The target is the DUF1090 domain-containing protein from Shewanella.

Target sequence: MLIKYHTYILVFGLVFSGLAWADELATTGCAAKLATINAELAEAKAAGNQHKVAGLEKAYAEVVNHCADDRLAVERLAKVEALEVKLAERQHELTEAIADGKPMDKINKKRQKIAEVESELAKVRAELTQ

Starting minibinder sequence: SIIRLITLVLERAERDAGDDPAERREAETRALRLVRKALARGRPDVIDRAKELARSGSIEEVIRYLESQ

In silico complex, binder last:
């Protein structure tokens, strides 16, 4: 019950979620690739072709790994966008504080907040290609 | 894979921007946002075409293509 129903629930449930849309669409392409390899595995096993079975099992594992990497890349891209929005907000707050004539200690605190977001953004961008 | 597309886009944006880090950051931001949009739509043909454009074209060509999708 667990594995079969888990697969159906994931496909059905993820259709209704915004961030899950991006993740599910990438996973849906992966599901088709894995299904194709499984069909080829069944044919190779029926034919007794053990070299082809071994190659297809390796291909299956590689597709699973690539699909996990793609899901992570999508999540990191979403985080980059969120941090870019946050950075623009912090920059706007600094610009307003300067225009309002705020004291230098408040200006410096806002600059520090910008630097913190810039540091996190740089970290996540570097992770995009890992 | 998506990692390869991201790598190609970032390499092309760096090459096209030369030594201007502001231009590179702006181009990278636009291109990554469009890649994310294309991935959300689940278009493997679009992703494959964007990778080809990143290898042989400019970052503006990648952006223009992704915007038309």
């Amino acid at each position: 019950m667990l594995i079969k129903y888990h697969t159906y629930i994931l496909v059905f449930g993820l259709v209704f979620s915004g961030l899950a849309w991006a993740d599910e669409l990438a996973t849906t392409g992966c599901a088709a690739k894995l299904a194709t390899i499984n069909a080829e595995l069944a044919e190779a096993k029926a034919a007794g072709n053990q070299h082809k079975v071994a190659g297809l099992e390796k291909a299956y594992a590689e597709v699973v790994n690539h699909c996990a990497d793609d899901r992570l890349a999508v999540e990191r891209l979403a985080k980059v966008e969120a941090l870019e929005v946050k950075l623009a907000e912090r920059q706007h707050e600094l610009t307003e504080a300067i225009a309002d004539g705020k004291p230098m200690d408040k200006i410096n605190k806002k600059r520090q907040k910008i630097a913190e977001v810039e540091s996190e953004l740089a970290k996540v961008r570097a992770e995009l290609t890992q | 894979s998506i990692i390869r597309l991201i790598t190609l886009v970032l390499e092309r944006a760096e090459r096209d921007a030369g030594d201007d880090p502001a231009e590179r950051r702006e181009a990278e931001t636009r291109a990554l946002r469009l890649v994310r949009k294309a991935l959300a739509r689940g278009r493997p043909d679009v992703i494959d075409r964007a990778k080809e454009l990143a290898r042989s074209g400019s970052i503006e060509e990648v952006i223009r293509y992704l915007e038309s999708q």

No experiment stands behind the structures or binding outcomes described here; all are computed predictions.

## Variant 1: two arginines

The first swaps were R25→F + R36→L, and predicted binding worsened sharply, with no reliable placement on the target. In the binder's second helix, R36 had lain against target L77, A78 and E81 and formed a salt bridge with E81, while R25 only grazed target R125. Leucine kept some hydrocarbon but lost the charge, a plausible cost, though the swaps were not separated. The starting design remained the current lead.

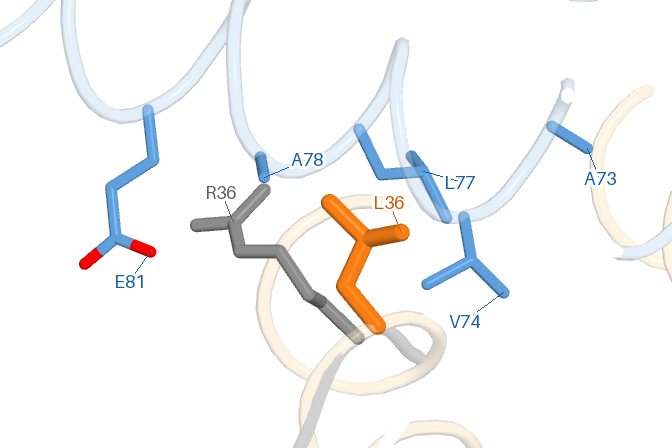
R36→L overlaid on the earlier pose, with the old side chain gray, the new one orange, and target residues including L77, A78 and E81 blue. In every panel, a dashed line is a polar contact in that particular model; the text counts only contacts that most of the models share.

## Variant 2: positions 25 and 39

Compared with the current lead, R25→Y + L39→E was predicted to reduce affinity greatly, and no convincing complex emerged. Both binder residues had been marginal, R25 near target R125 and L39 near target L25, V74 and L77. A carboxylate may have been unwelcome among those nonpolar neighbours, but the tyrosine could also have contributed.

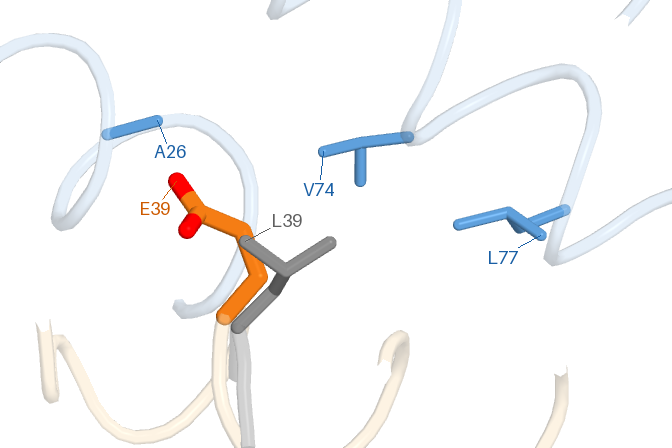
L39→E on the earlier pose, beside target A26, V74 and L77.

## Variant 3: positions 2 and 39

With I2→M + L39→K, the modelled interaction suffered badly, leaving the binding geometry uncertain. I2, in the binder's first helix, had rested on target D70 and A73, with a backbone hydrogen bond to D70. Flexible methionine may have fitted there less snugly, while lysine brought a charge toward target V74 and L77.

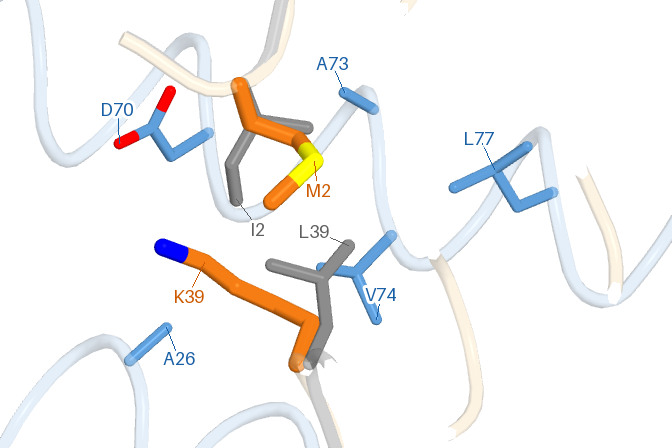
I2→M + L39→K on the earlier pose, with target D70, A73, V74 and L77.

## Variant 4: positions 29 and 36

T29→W + R36→M was, by prediction, probably a far worse binder, and it could not be placed with confidence. Binder T29 had hydrogen-bonded to target E84 and R125. Tryptophan replaced its small hydroxyl-bearing side chain with a bulky ring system, and methionine could not reproduce R36's salt bridge to target E81. Either loss might have been enough.

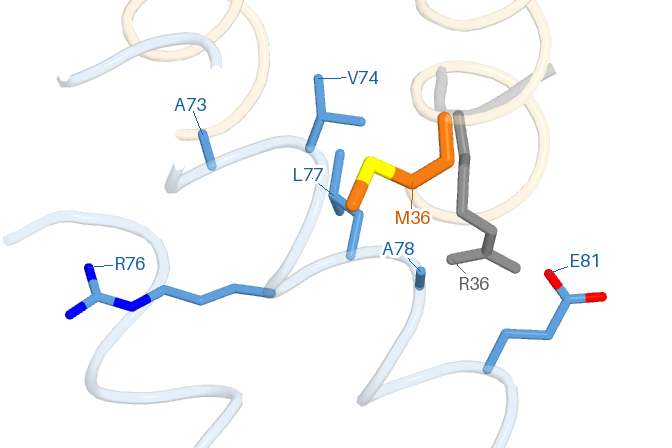
R36→M on the earlier pose, facing target L77, A78 and E81.

## Variant 5: position 9

There was reason to expect that V9→I made binding stronger. Neither valine nor isoleucine kept steady contact with the target, but elsewhere binder L39 now packed against target V74. The extra carbon may have adjusted how the binder's helices sat together, although the contacts did not establish a cause. This variant became the current lead.

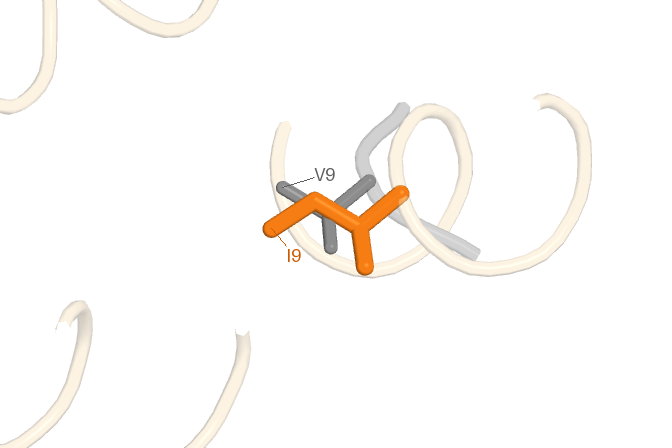
V9→I, with no target residue close enough to be drawn.

## Variant 6: position 35

The thing to know about V35→I was that it greatly weakened the predicted interaction. Binder V35 had only brushed target L77, and with isoleucine no dependable complex was found. So light a contact did not explain the result; perhaps the position had no room for another carbon.

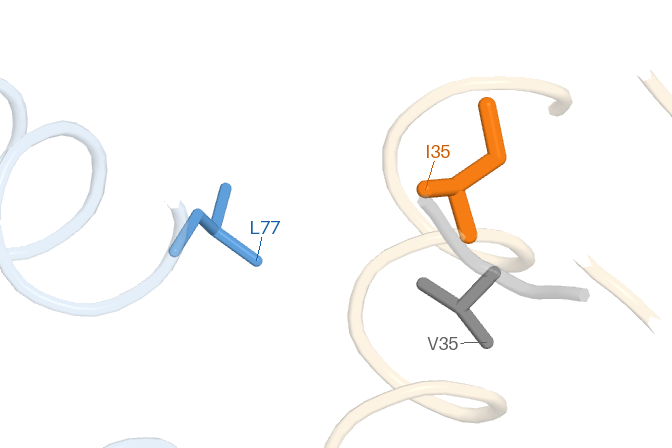
V35→I beside target L77.

## Variant 7: positions 35 and 40

For V35→I + A40→E, the computed consequence was much worse binding, without a trustworthy arrangement of the two chains. Binder A40 had made no lasting target contact, and V35 sat at the edge of target L77. Since the isoleucine alone had already caused a large setback, this pair said little about the glutamate.

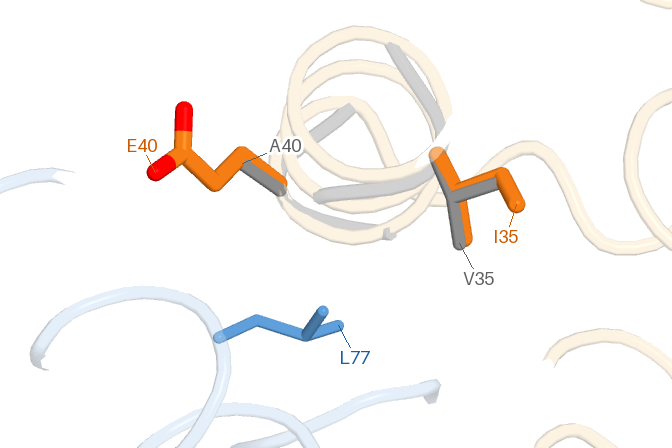
V35→I + A40→E on the earlier pose, with target L77.

## Variant 8: position 2

Relative to the current lead, I2→L was predicted to lower affinity steeply. Binder I2 had packed against target D70 and A73, whereas the leucine variant had no well-defined placement. The two residues are isomers of similar hydrophobicity, which suggested that the position of the side-chain branch mattered.

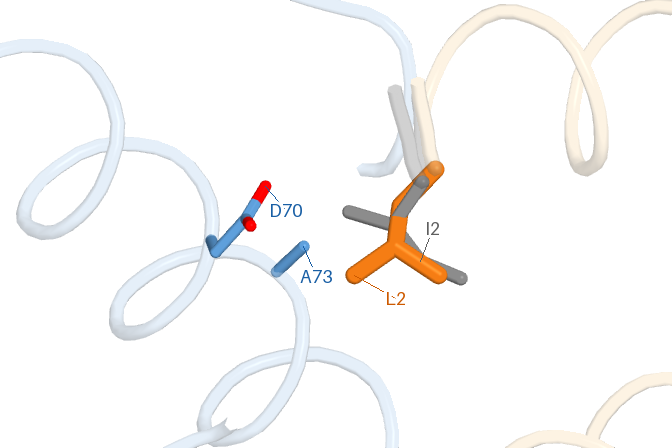
I2→L on the earlier pose, next to target D70 and A73.

## Variant 9: positions 6 and 7

The predicted interaction between the target and the I6→Y + T7→L variant suffered heavily, and its geometry was unresolved. Binder I6 had nestled against target L77 and L128, while T7 scarcely reached target T129. A pair of leucines suits a compact aliphatic partner, so tyrosine's ring and hydroxyl may have fitted poorly, though the effect of T7→L was not isolated.

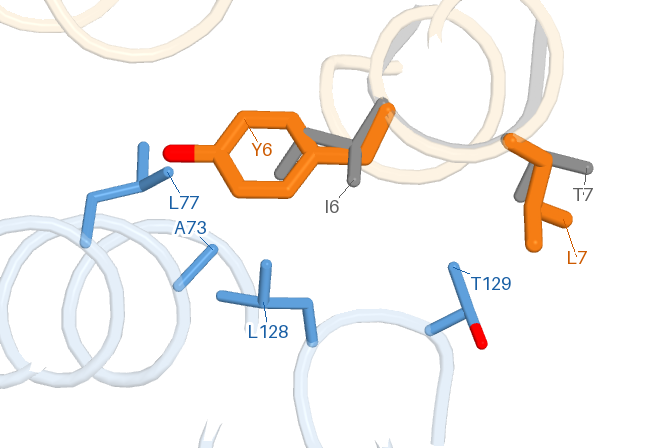
I6→Y + T7→L on the earlier pose, with target A73, L77, L128 and T129.

## Variant 10: position 33

The prediction for R33→N was that it probably gave a much poorer binder. In the current lead, R33 leaned on target E81 and formed a salt bridge with target E84; with asparagine, no credible complex remained. A short, neutral amide presumably lacked both the reach and the charge to engage these glutamates.

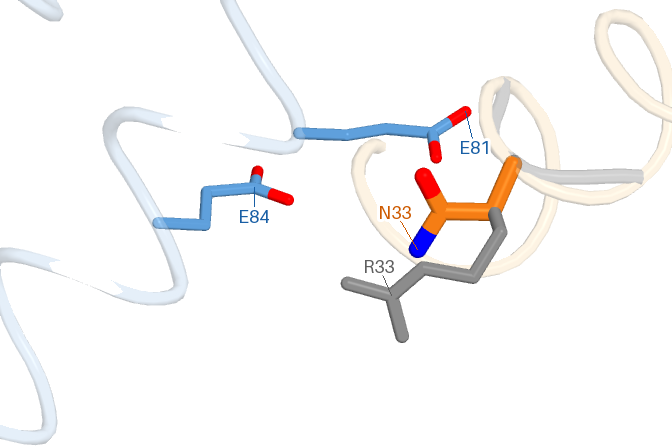
R33→N on the earlier pose, opposite target E81 and E84.

## Variant 11: positions 2 and 6

I2→M + I6→V was expected to make binding weaker. Binder M2 kept the contact with target A73 but lost D70, and the smaller V6 kept target L128 but lost L77. Elsewhere, binder L39 gained packing against target D70, while R33 lost its salt bridge to target E84. Thinner packing along the first helix was a likely cause, though neither swap could be singled out.

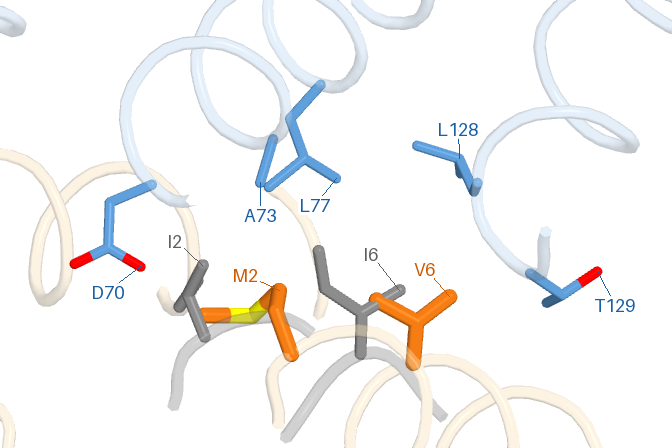
I2→M + I6→V among target D70, A73, L77 and L128.

## Variant 12: position 29

The main point about T29→G was that it severely weakened the modelled interaction, leaving no reliable binding mode. Binder T29 had packed against target E84 and hydrogen-bonded to both E84 and R125. Glycine offers no side chain and also tends to destabilize helices, so lost contacts and a looser second helix were both reasonable explanations.

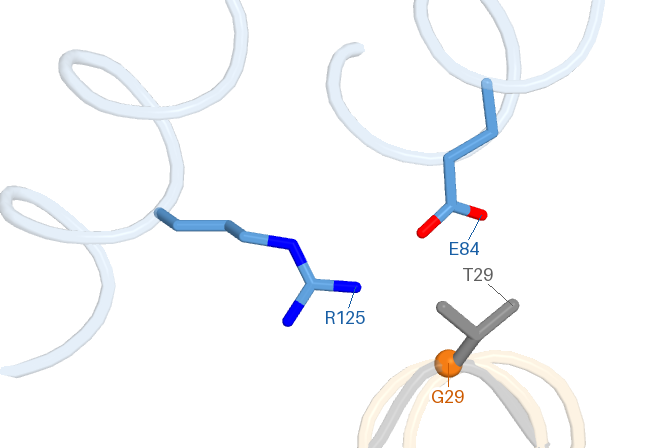
T29→G on the earlier pose, with target E84 and R125.

## Variant 13: positions 23 and 40

Next came E23→K + A40→E, and predicted binding improved greatly. Where alanine had made no steady contact, binder E40 packed against target V74 and formed a backbone-to-backbone hydrogen bond with target A26. Binder L39 also gained target D70, although R33 lost its salt bridge to target E84.

The longer side chain at position 40 may have helped seat the end of the helix, since the backbone bond itself needed no glutamate. Binder position 23 had no steady target contact before or after, yet its charge reversal could have favored the approach to an acidic surface, so neither swap earned sole credit. This variant, which retained V9→I, became the current lead.

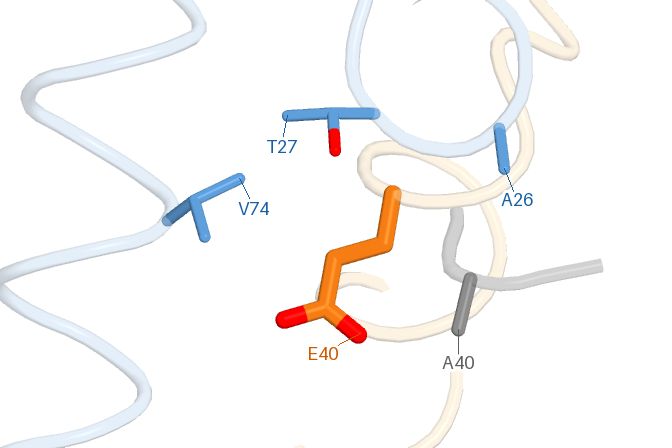
A40→E with target A26, T27 and V74.

## Variant 14: position 36

Set against the current lead, R36→Q was predicted to cut affinity drastically, and the binder found no clear seat. R36 had stretched across target V74, L77, A78 and E81, pairing its charge with E81. Glutamine is polar but shorter and neutral. This single swap suggested that the site needed arginine's length, its charge, or both.

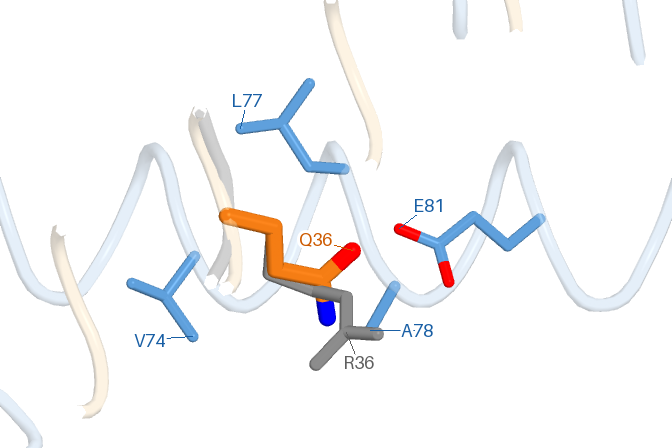
R36→Q on the earlier pose, across from target V74, L77, A78 and E81.

## Variant 15: position 39

The computed interaction suffered with L39→V. Binder L39 had touched target D70 and V74, but valine reached only V74. Binder I2 traded target A73 for packing and a backbone hydrogen bond with D70, and I3 gained target D69. Meanwhile, binder R36 and E40 lost their packing against target E81 and V74, respectively. The shorter side chain seemed to have let the interface shift.

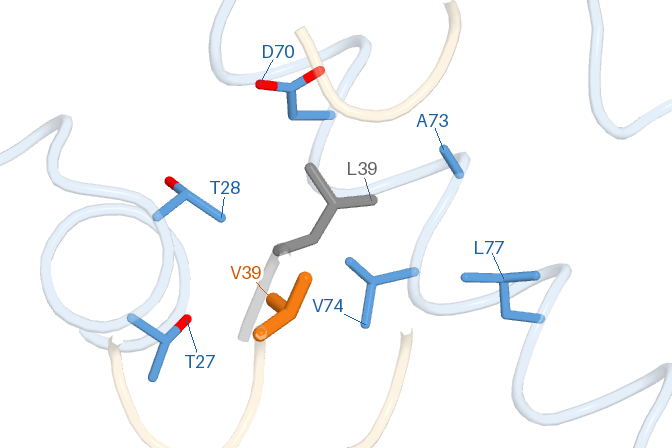
L39→V near target D70, A73, V74 and L77.

## Variant 16: positions 28 and 36

E28→W + R36→L was modelled as probably a far weaker binder, with no secure placement. The swaps removed the binder's side of the salt bridges from E28 to target R125 and from R36 to target E81. Hydrophobic side chains apparently could not substitute for charge pairing, though the separate cost of E28→W stayed unknown.

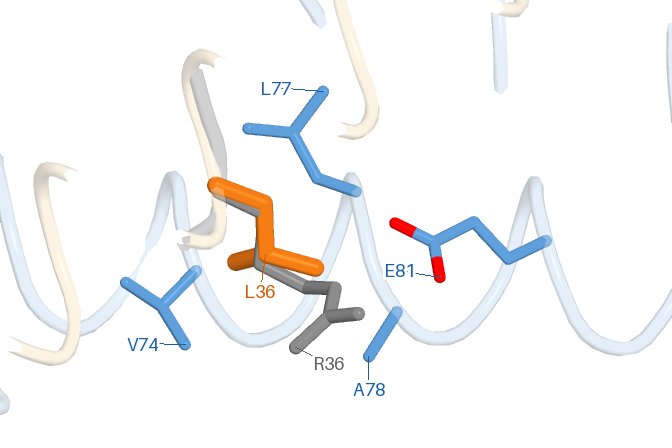
R36→L on the earlier pose, with target V74, L77, A78 and E81.

## Variant 17: positions 36 and 42

There were grounds to expect much weaker binding from R36→Y + G42→K, which yielded no convincing complex. Tyrosine could not supply binder R36's positive charge to target E81, consistent with the other replacements there. Binder G42, in a loop, had only skimmed target L25, A26 and T28, but lysine might also have crowded or strained that turn.

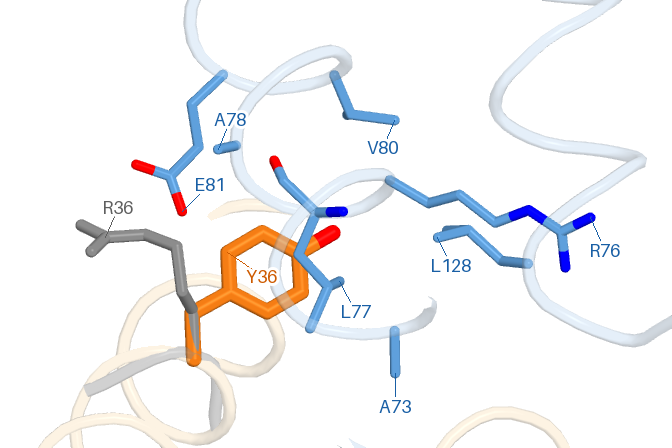
R36→Y on the earlier pose, near target L77, A78, V80 and E81.

## Variant 18: positions 41 and 42

What mattered about R41→Q + G42→N was that it weakened the predicted interaction by a wide margin, leaving the binder's position uncertain. Both binder residues had lain just within reach of target L25 and A26, and these faint contacts did not explain the loss. Glycine may have been needed for the loop's shape, but it was never swapped alone.

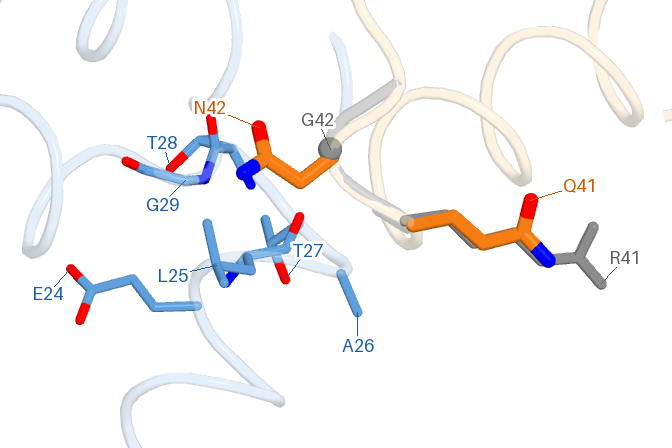
R41→Q + G42→N on the earlier pose, alongside target L25, A26, T27 and T28.

## The final design and the target's preferences

The best design was variant 13, which carried V9→I + E23→K + A40→E. It ranked far above the start in predicted binding, and its interface was modelled with confidence.

Final sequence: SIIRLITLILERAERDAGDDPAKRREAETRALRLVRKALERGRPDVIDRAKELARSGSIEEVIRYLESQ

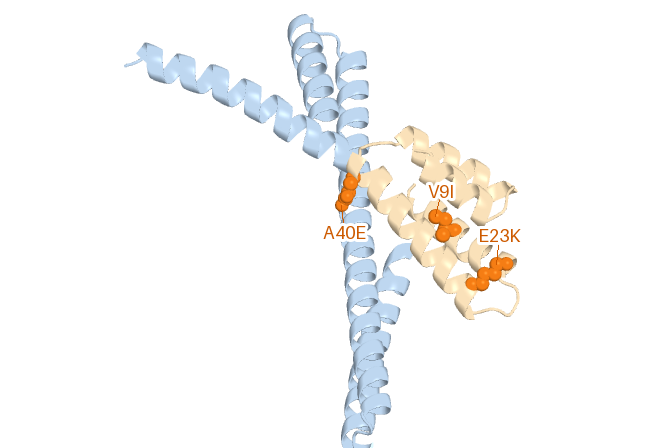
The whole final complex, with the target pale blue, the binder pale orange, and side chains that differ from the start as orange spheres.

The predictions favored aliphatic side chains of the right length and shape along the target's helices. In the final complex, binder I2, I3 and I6 met target A73, T129 and L128, respectively, while binder L32 met target L77 and L39 covered target D70 and V74. Beside this packing, they favored complementary polar groups: arginines at binder positions 33 and 36 for target E81, a small hydrogen-bonding threonine at 29 for target E84, and, on less direct evidence, glutamate at 28 for target R125. Binder I9 helped without steady target contact, and K23 with E40 helped as a pair, with E40 extending the interface to target A26.

The predictions disfavored neutral replacements for binder R33 or R36, glycine at 29, a shorter side chain at 39, and even the conservative I2→L and V35→I. Charge at 39, aromatic rings at 6, 28 or 29, and loss of G42 also fared poorly, though only in paired swaps. Binder R25 remained close to the like-charged target R125, but both variants with an aromatic residue there carried a second swap and ranked far lower, so any benefit from removing that charge remained unshown.